The target was a phage late-transcription coactivator, with the sequence: MNSKEFSLIIEDIVKRHKDMSYVDAIVKYCEENTIEVETTARLITKQLKEKIQHQSAQLNLLKGGKPGVLP

The starting binder was a 124-residue nanobody (VHH): QVKLEESGGGLVQAGGSLRLSCAASERTYGLLIDAWFRQAPGAEREFVAVISVLFGDTYYADSVKGRFTISRDNAKVTVYLQMNNLKREDTAVYFCAVGRSYRMSTRPEGYDYWGQGTQVTVSS

A model of the two together, with the target as the first chain:
């Protein structure tokens, strides 16, 4: 599996599961396939990482920015 | 149920080094951040360092930047804290912590499981 294929799988999970974050989708995929979450790091494209970071920042802003939570 | 066990603490002279280890009893898919905190007598628990499981990104308290390094073993559920150039003010009980959040946090509330702590004492 390459990073392009991995990204398509994660995007499909997010599309099919209302309110699921990209990180939740990665964890779900790993759990269902008995894969260590750390091993997927090499499959995460720059674009997917940016989406994860953007989603995290948006959620923190919507909740009023909790102290100590890093971007 | 995740159990965390710290090791590697002890007595060390100022300027010396120690490496702390934190072993988890089991792999848990939802635990995405690992951190070290410390607590000196009479003080509140203080953030030291955090690492992201997915990205390997790290963040350090200003007081330890350039001296401490947090890392993970890719094949193990083990987190390390390499402490160099130790100072008397680094004397504390050091706790490892792991959290389900994908967002790194400098606050104890960001973490779901905690170890028992290991004492680090830095002498003159």
């Amino acid at each position: 599996m390459n990073s392009k294929e991995f990204s398509l799988i994660i995007e499909d999970i997010v599309k099919r599961h209302k309110d699921m974050s990209y990180v939740d989708a990665i964890v779900k995929y790993c759990e269902e396939n008995t894969i260590e979450v750390e091993t997927t790091a090499r499959l995460i494209t720059k674009q997917l990482k940016e989406k994860i970071q953007h989603q995290s920042a948006q959620l923190n802003l919507l909740k009023g920015g909790k102290p100590g939570v890093l971007p | 149920q995740v159990k965390l066990e710290e090791s590697g603490g002890g007595l060390v002279q100022a300027g010396g080094s120690l490496r702390l280890s934190c072993a988890a009893s089991e792999r848990t898919y939802g635990l995405l951040i690992d951190a070290w905190f410390r607590q000196a007598p009479g003080a509140e628990r203080e953030f030291v360092a955090v690492i992201s499981v997915l990205f390997g990104d790290t963040y350090y308290a200003d007081s330890v930047k350039g001296r401490f390094t947090i890392s993970r073993d890719n094949a193990k559920v083990t987190v390390y804290l390499q402490m160099n150039n130790l100072k008397r003010e680094d004397t504390a009980v050091y706790f490892c912590a792991v959290g389900r959040s994908y967002r790194m946090s400098t606050r104890p509330e960001g973490y779901d499981y905690w170890g028992q702590g290991t004492q680090v004492t830095v002498s003159s």

The site combined a helical surface, including target Val23, Val27, Val37, Ile44 and Ile52, with acidic Glu36 and Glu38 and the C-terminal tail around Leu70. The binder's CDR1 and CDR2 loops covered the helices, while CDR3 paired with the tail's backbone. All structures and changes in binding were computational predictions, and none was checked by experiment. Numbering is sequential along each chain rather than by antibody convention, and every swap was made in the binder.

The first mutant, Tyr29→Leu with Val50→Tyr, scored below the starting design, which remained the running best. Binder Tyr29 in CDR1 had rested on target Cys30 and Glu31, while Val50 in CDR2 had only grazed target Leu70. No reliable complex was predicted, so the loss of one ring could not be separated from the addition of another.

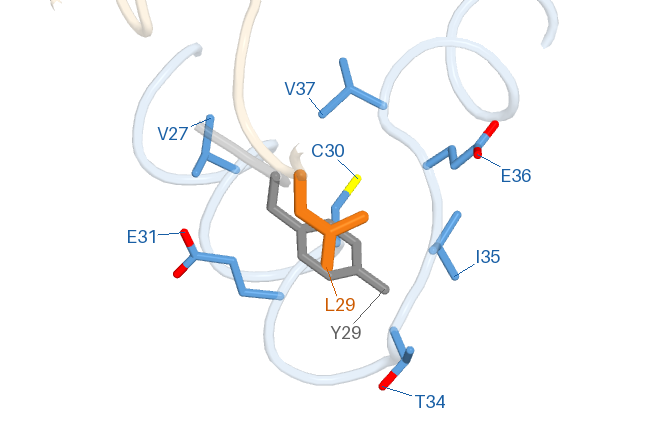
Tyr29→Leu near target Cys30 and Glu31, with the old side chain gray, the new one orange and target residues blue. Throughout, dashed lines are the polar contacts of just the one model drawn; a bond that most other predictions lack is treated as absent in the text.

Tyr102→Ile and Arg107→Trp, both in CDR3, scored level with the running best and were not kept. Isoleucine held target Val23 but gave up Ser56 and Leu59, while tryptophan lay against target Pro67 and Gly68, which arginine had scarcely reached. Gain and loss may have cancelled.

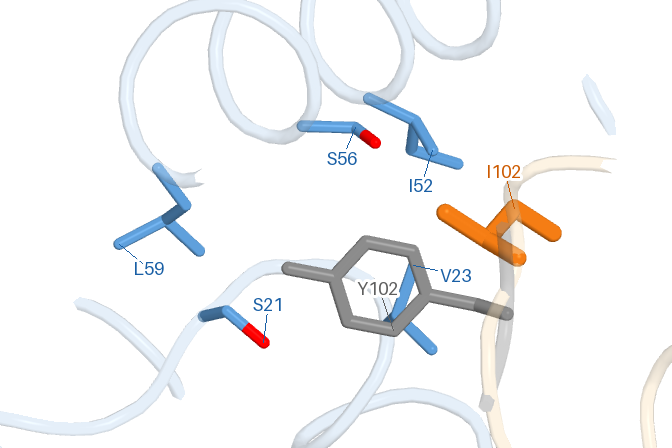
Tyr102→Ile beside target Val23, Ser56 and Leu59.

With Tyr29→Ile and Arg103→Tyr, binding was about as likely as before, by the model. Isoleucine retained target Cys30 and Glu31 and added Val37; the new tyrosine kept target Val69 but lost Ser56. Binder Tyr102 exchanged target Ser56 for a hydrogen bond to Asp24, and binder Leu32 left target Val27. Neither swap was retained.

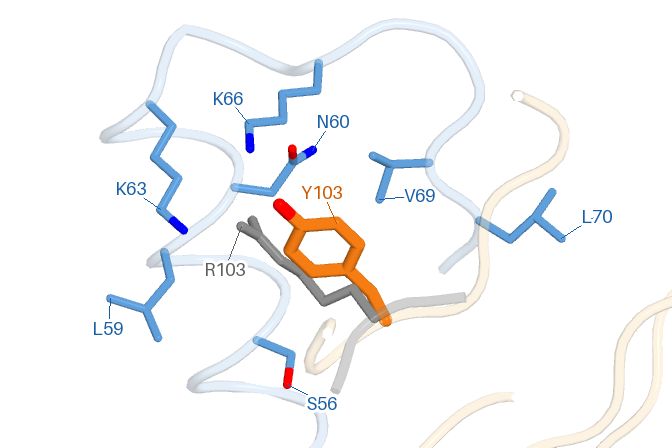
Arg103→Tyr beside target Ser56 and Val69.

Val53→Ile in CDR2 scored about the same as the running best and was set aside. Both side chains leaned on target Glu38, and the extra carbon found no new partner.

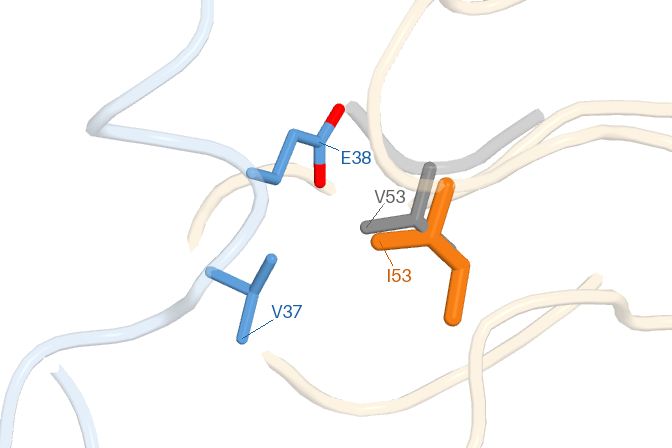
Val53→Ile next to target Val37 and Glu38.

The mutant carrying Leu32→Thr and Phe55→Tyr was less likely to bind, by the model. Leu32 in CDR1 had covered target Val27, and Phe55 in CDR2 had nestled among target Ile44, Lys49 and Ile52. Both swaps brought hydroxyls to largely nonpolar contacts, a plausible cost, although the mutant could not be placed with confidence.

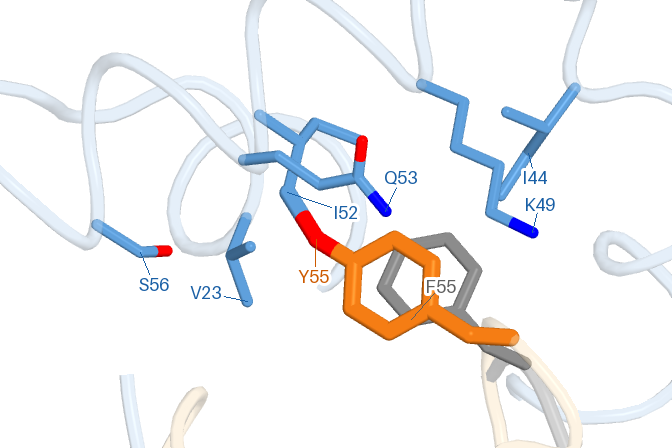
Phe55→Tyr among target Ile44, Lys49 and Ile52.

Tyr29→Ile together with Leu32→Ile scored below the running best. The original residues had spanned target Val27, Cys30 and Glu31, but their replacements had no dependable position. Because binder Ile29 had been tolerated in another pairing, suspicion fell on Ile32, whose branch close to the backbone may have fitted poorly.

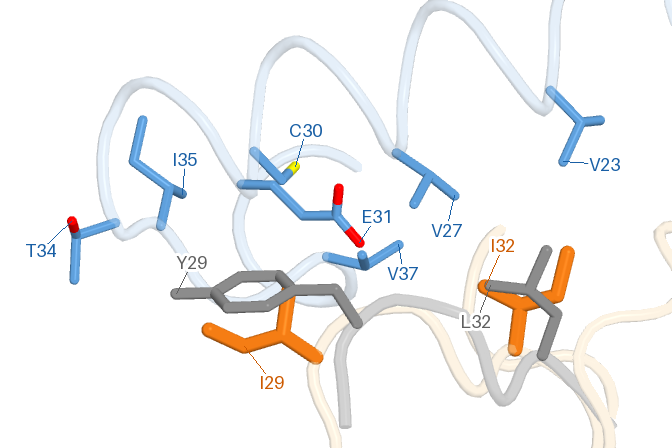
Tyr29→Ile and Leu32→Ile facing target Val27, Cys30 and Glu31.

Tyr29→Phe left the modelled likelihood of binding essentially unchanged. The ring still lay on target Cys30 and Glu31 and also met Thr34, suggesting that the hydroxyl contributed little. The starting design remained the running best.

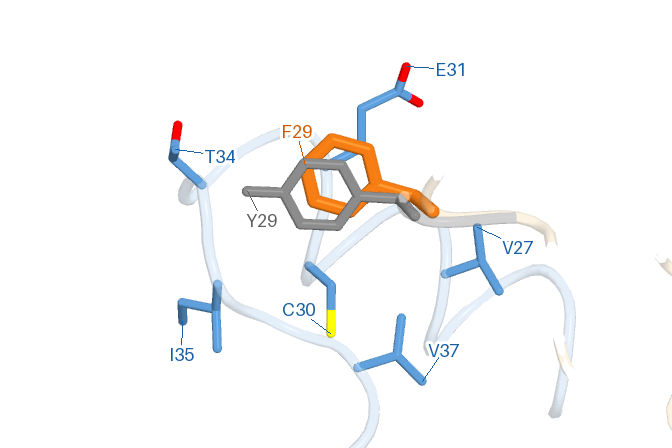
Tyr29→Phe against target Cys30, Glu31 and Thr34.

Gly56→Leu with Arg103→Leu scored above the running best, and both swaps were carried forward. The CDR2 glycine had made no lasting contact, whereas leucine reached target Glu38. Binder Leu103 kept arginine's partners, target Ser56 and Val69, and added Asn60. Binder Val53 and Leu54 also gained target Val37 and Ile26, respectively. Broader nonpolar packing probably helped, though neither swap could be credited alone.

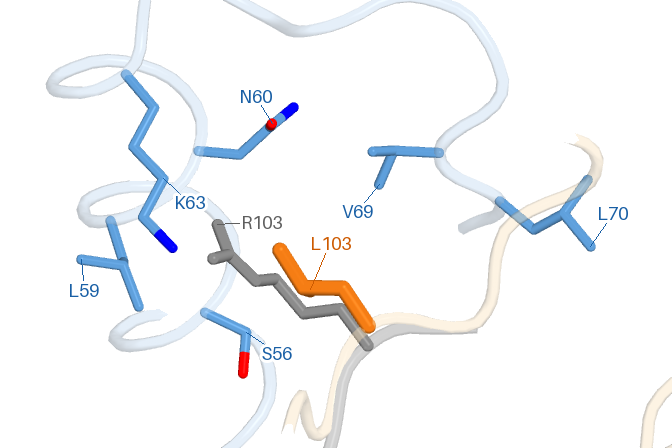
Arg103→Leu among target Ser56, Asn60 and Val69.

By the model, Met104→Ile made binding less likely, and it was dropped. This CDR3 methionine had lain against target Leu70 while their backbones shared a hydrogen bond. The mutant gave no trustworthy structure, but a shorter, branched side chain may have suited that arrangement less well than a long, flexible one.

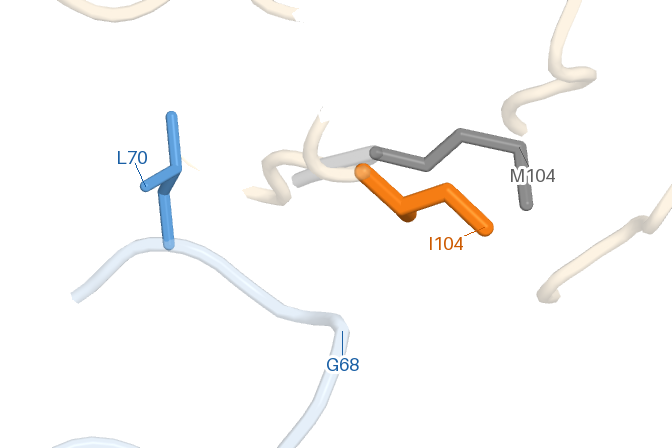
Met104→Ile near target Gly68 and Leu70.

The mutant with Val53→Leu and Met104→Lys scored above the running best and replaced it. Lysine, unbranched like methionine, preserved the packing and backbone bond with target Leu70 and added a hydrogen bond to the backbone of target Pro71. Binder Leu53 only brushed target Val37, Glu38 and Ala41, where valine had sat firmly on the first two. Elsewhere, binder Leu32 gained target Val37, and binder Asp57 lost a salt bridge to target Lys49. The added bond to the tail was a possible explanation, but the swaps were not tested separately.

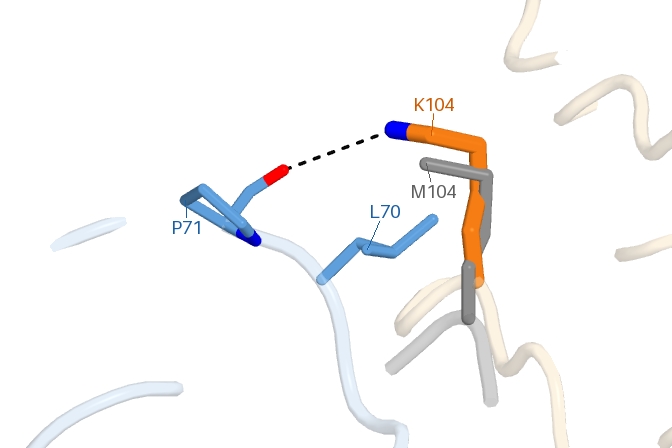
Met104→Lys alongside target Leu70 and Pro71.

Leu32→Phe and Leu56→Arg together scored far below the running best. Binder Leu32 had touched target Val27 and Val37, and binder Leu56 had touched target Glu38 and Ala41. No convincing complex emerged. The ring may have crowded the valines, or arginine may have replaced leucine's packing poorly despite the nearby acid.

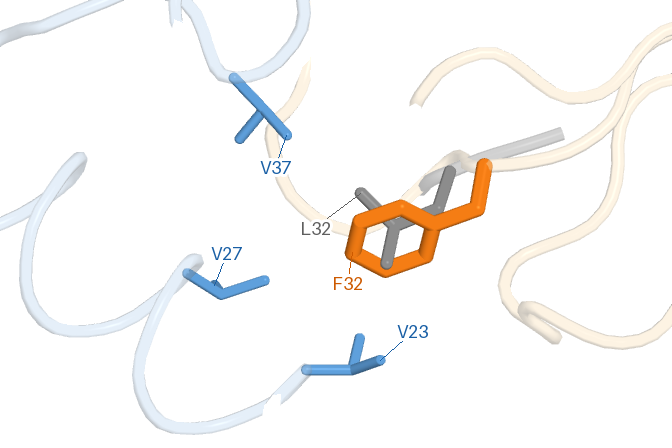
Leu32→Phe facing target Val23, Val27 and Val37.

Binding was far less likely, by the model, after Arg27→Ser and Phe55→Tyr. The CDR1 arginine had formed a salt bridge with target Glu36, which serine could not supply, and phenylalanine had occupied the patch at target Ile44, Lys49 and Ile52. The new geometry was uncertain, but Tyr55 had now appeared in two losing binders, hinting that its hydroxyl was unwelcome.

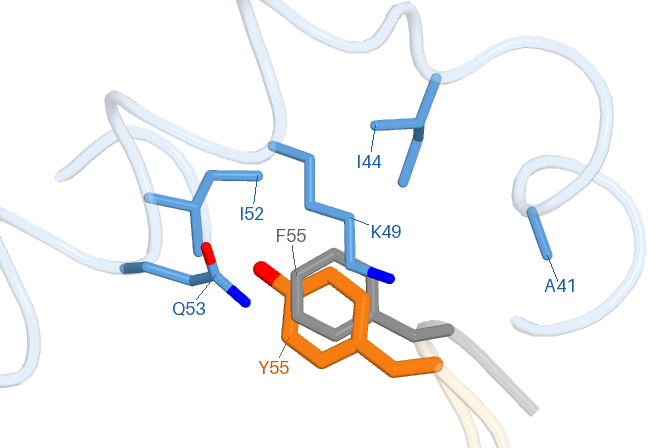
Phe55→Tyr near target Ile44, Lys49 and Ile52.

Thr106→Arg in CDR3 scored below the running best. Threonine had hydrogen-bonded to the backbone of target Gly68 and rested on Leu70; arginine bonded instead to the backbones of target Leu70 and Pro71, and the binder shifted. Its Tyr29 slid from target Cys30 and Glu31 to Thr34 and Glu36, and its Leu32 from target Val37 to Val23. In this sequence, the new bonds apparently did not repay the displacement.

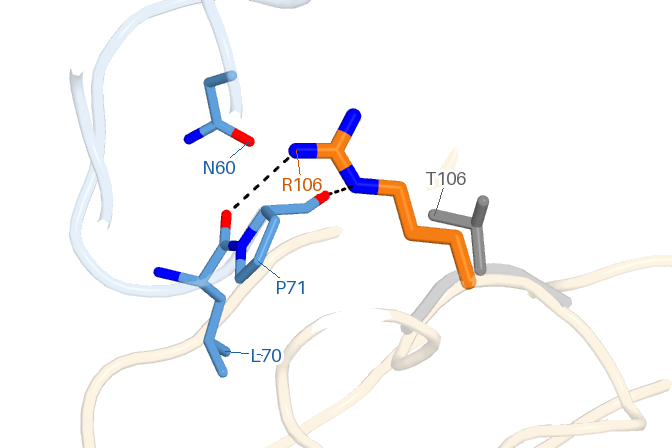
Thr106→Arg near target Leu70 and Pro71, with the old binder laid onto the new pose.

Tyr102→Asp with Thr106→Val was more likely to bind, by the model, and became the running best. Aspartate stayed against target Val23 and replaced tyrosine's packing on Ser56 with a hydrogen bond. Valine kept the backbone pairing with target Gly68 and lay against Gly68 and Leu70, so threonine's additional bond seemed dispensable. Binder Phe55 gained target Gln53, while binder Lys104 lost its bond to target Pro71. This comparison could not divide the credit.

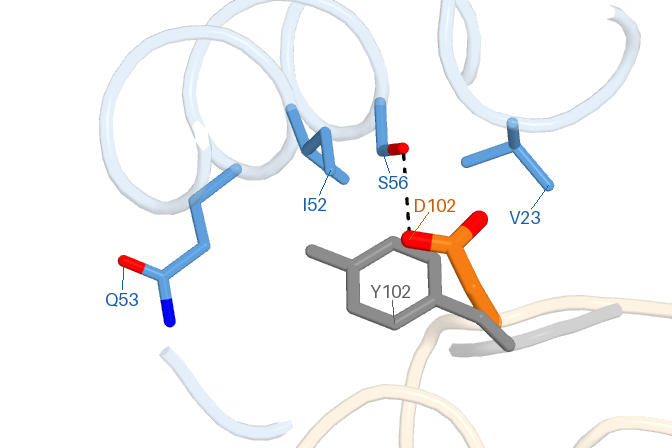
Tyr102→Asp beside target Val23 and Ser56.

Val106→Arg scored above the running best and was kept. Arginine now preserved the backbone bond to target Gly68 and the packing on Gly68 and Leu70. Binder Phe47 and Tyr59 gained target Leu70 and Pro71, respectively, and binder Lys104 recovered its bond to target Pro71. This mutant differed from the earlier Arg106 mutant only in having Asp102, suggesting that aspartate let the loop accommodate arginine without losing its register.

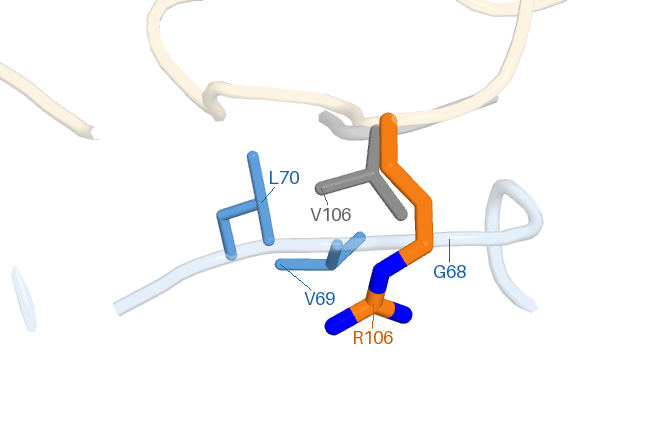
Val106→Arg along target Gly68, Val69 and Leu70.

Leu32→Ile combined with Leu103→Ile scored far below the running best. Binder Ile32 still met target Val27 and Val37, but binder Ile103 lost target Ser56, Asn60 and Val69 and merely skimmed Pro71. Binder Ser105 lost its bond to the backbone of target Pro67, and contacts changed at binder Tyr29 and Leu54. The losses pointed toward branching at position 103, although Ile32 had also featured in an earlier decline.

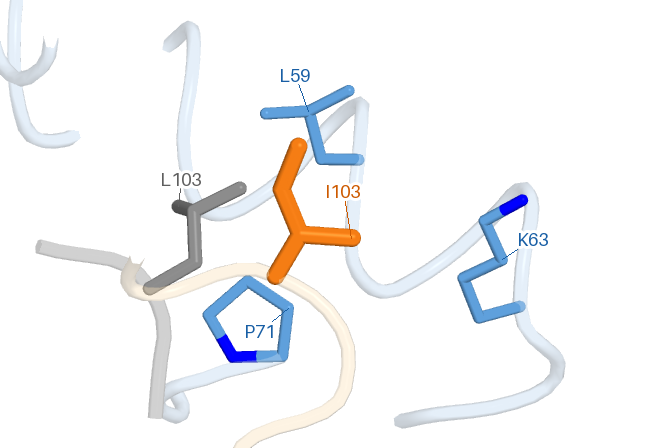
Leu103→Ile near target Leu59, Lys63 and Pro71, with the old binder laid onto the new pose.

The model made binding far less likely with Leu32→Gln and Leu54→Lys. These leucines had together covered target Val23, Ile26, Val27 and Val37. Burying an amide and a charge on that nonpolar surface would probably be costly, though the mutant's placement was too uncertain to show it.

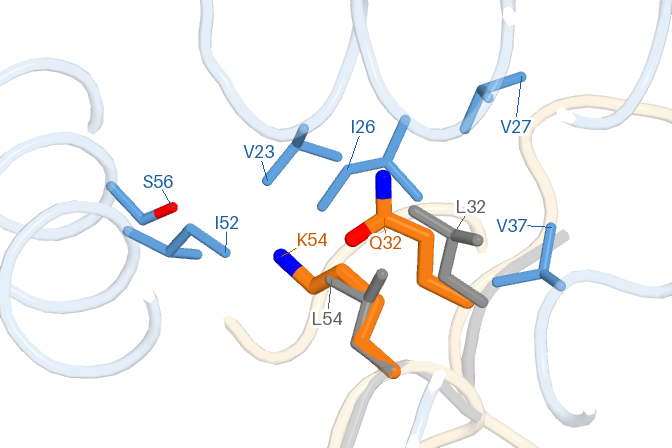
Leu54→Lys and Leu32→Gln near target Val23, Ile26, Val27 and Val37, with the mutant laid onto the earlier design's pose.

Phe55→His with Leu103→Val scored far below the running best. Phenylalanine had contacted target Ile44, Lys49, Ile52 and Gln53, and leucine had bridged target Ser56, Asn60 and Val69. No secure arrangement was found; the smaller, more polar ring, the shorter branched chain, or both may have left these surfaces poorly covered.

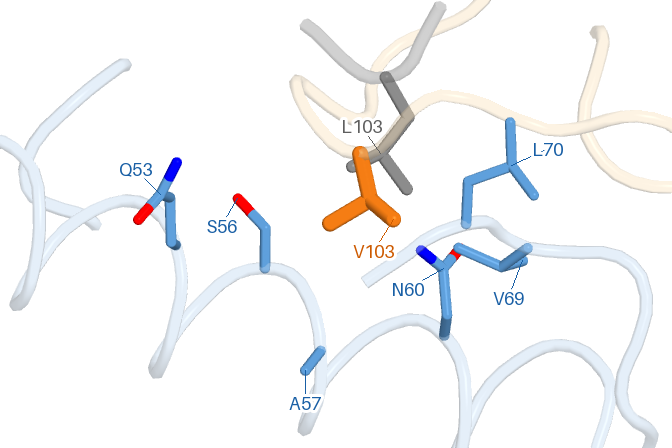
Leu103→Val near target Ser56, Asn60 and Val69.

The best design overall carried Val53→Leu, Gly56→Leu, Tyr102→Asp, Arg103→Leu, Met104→Lys and Thr106→Arg. It scored far above the start and had a confidently predicted interface.

Its sequence was: QVKLEESGGGLVQAGGSLRLSCAASERTYGLLIDAWFRQAPGAEREFVAVISLLFLDTYYADSVKGRFTISRDNAKVTVYLQMNNLKREDTAVYFCAVGRSDLKSRRPEGYDYWGQGTQVTVSS

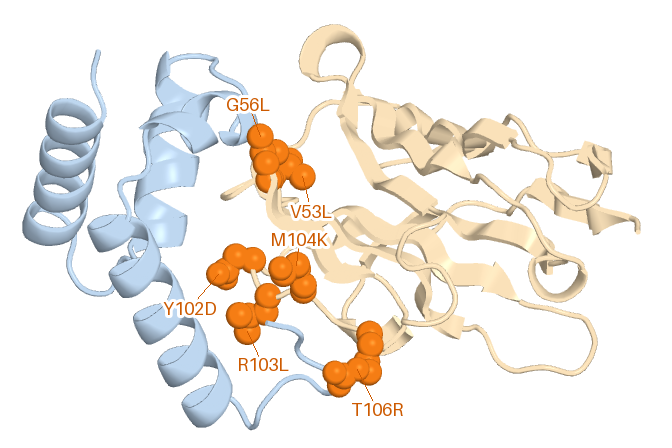
The whole final complex, with the target pale blue, the binder pale orange and side chains that differ from the start as orange spheres.

Against this target, the predictions favored a binder that covered the helices with nonpolar side chains and paired with the tail's backbone. On the helices, this meant leucines at binder positions 32, 54 and 56 and phenylalanine at 55, flanked by binder Arg27 and Arg72 in salt bridges to target Glu36 and Glu38. Binder positions 29 and 53 tolerated some nonpolar alternatives. In CDR3, the favored set was Asp102 bonding to target Ser56, Leu103 linking helix and tail, and long, unbranched Lys104 and Arg106 pairing with target Leu70 and Gly68. That arginine helped only alongside binder Asp102. The predictions disfavored isoleucine at 104 and, on the weaker evidence of paired swaps, replacement of binder Leu32, added polarity at 54 or 55, and branching next to the backbone at 103.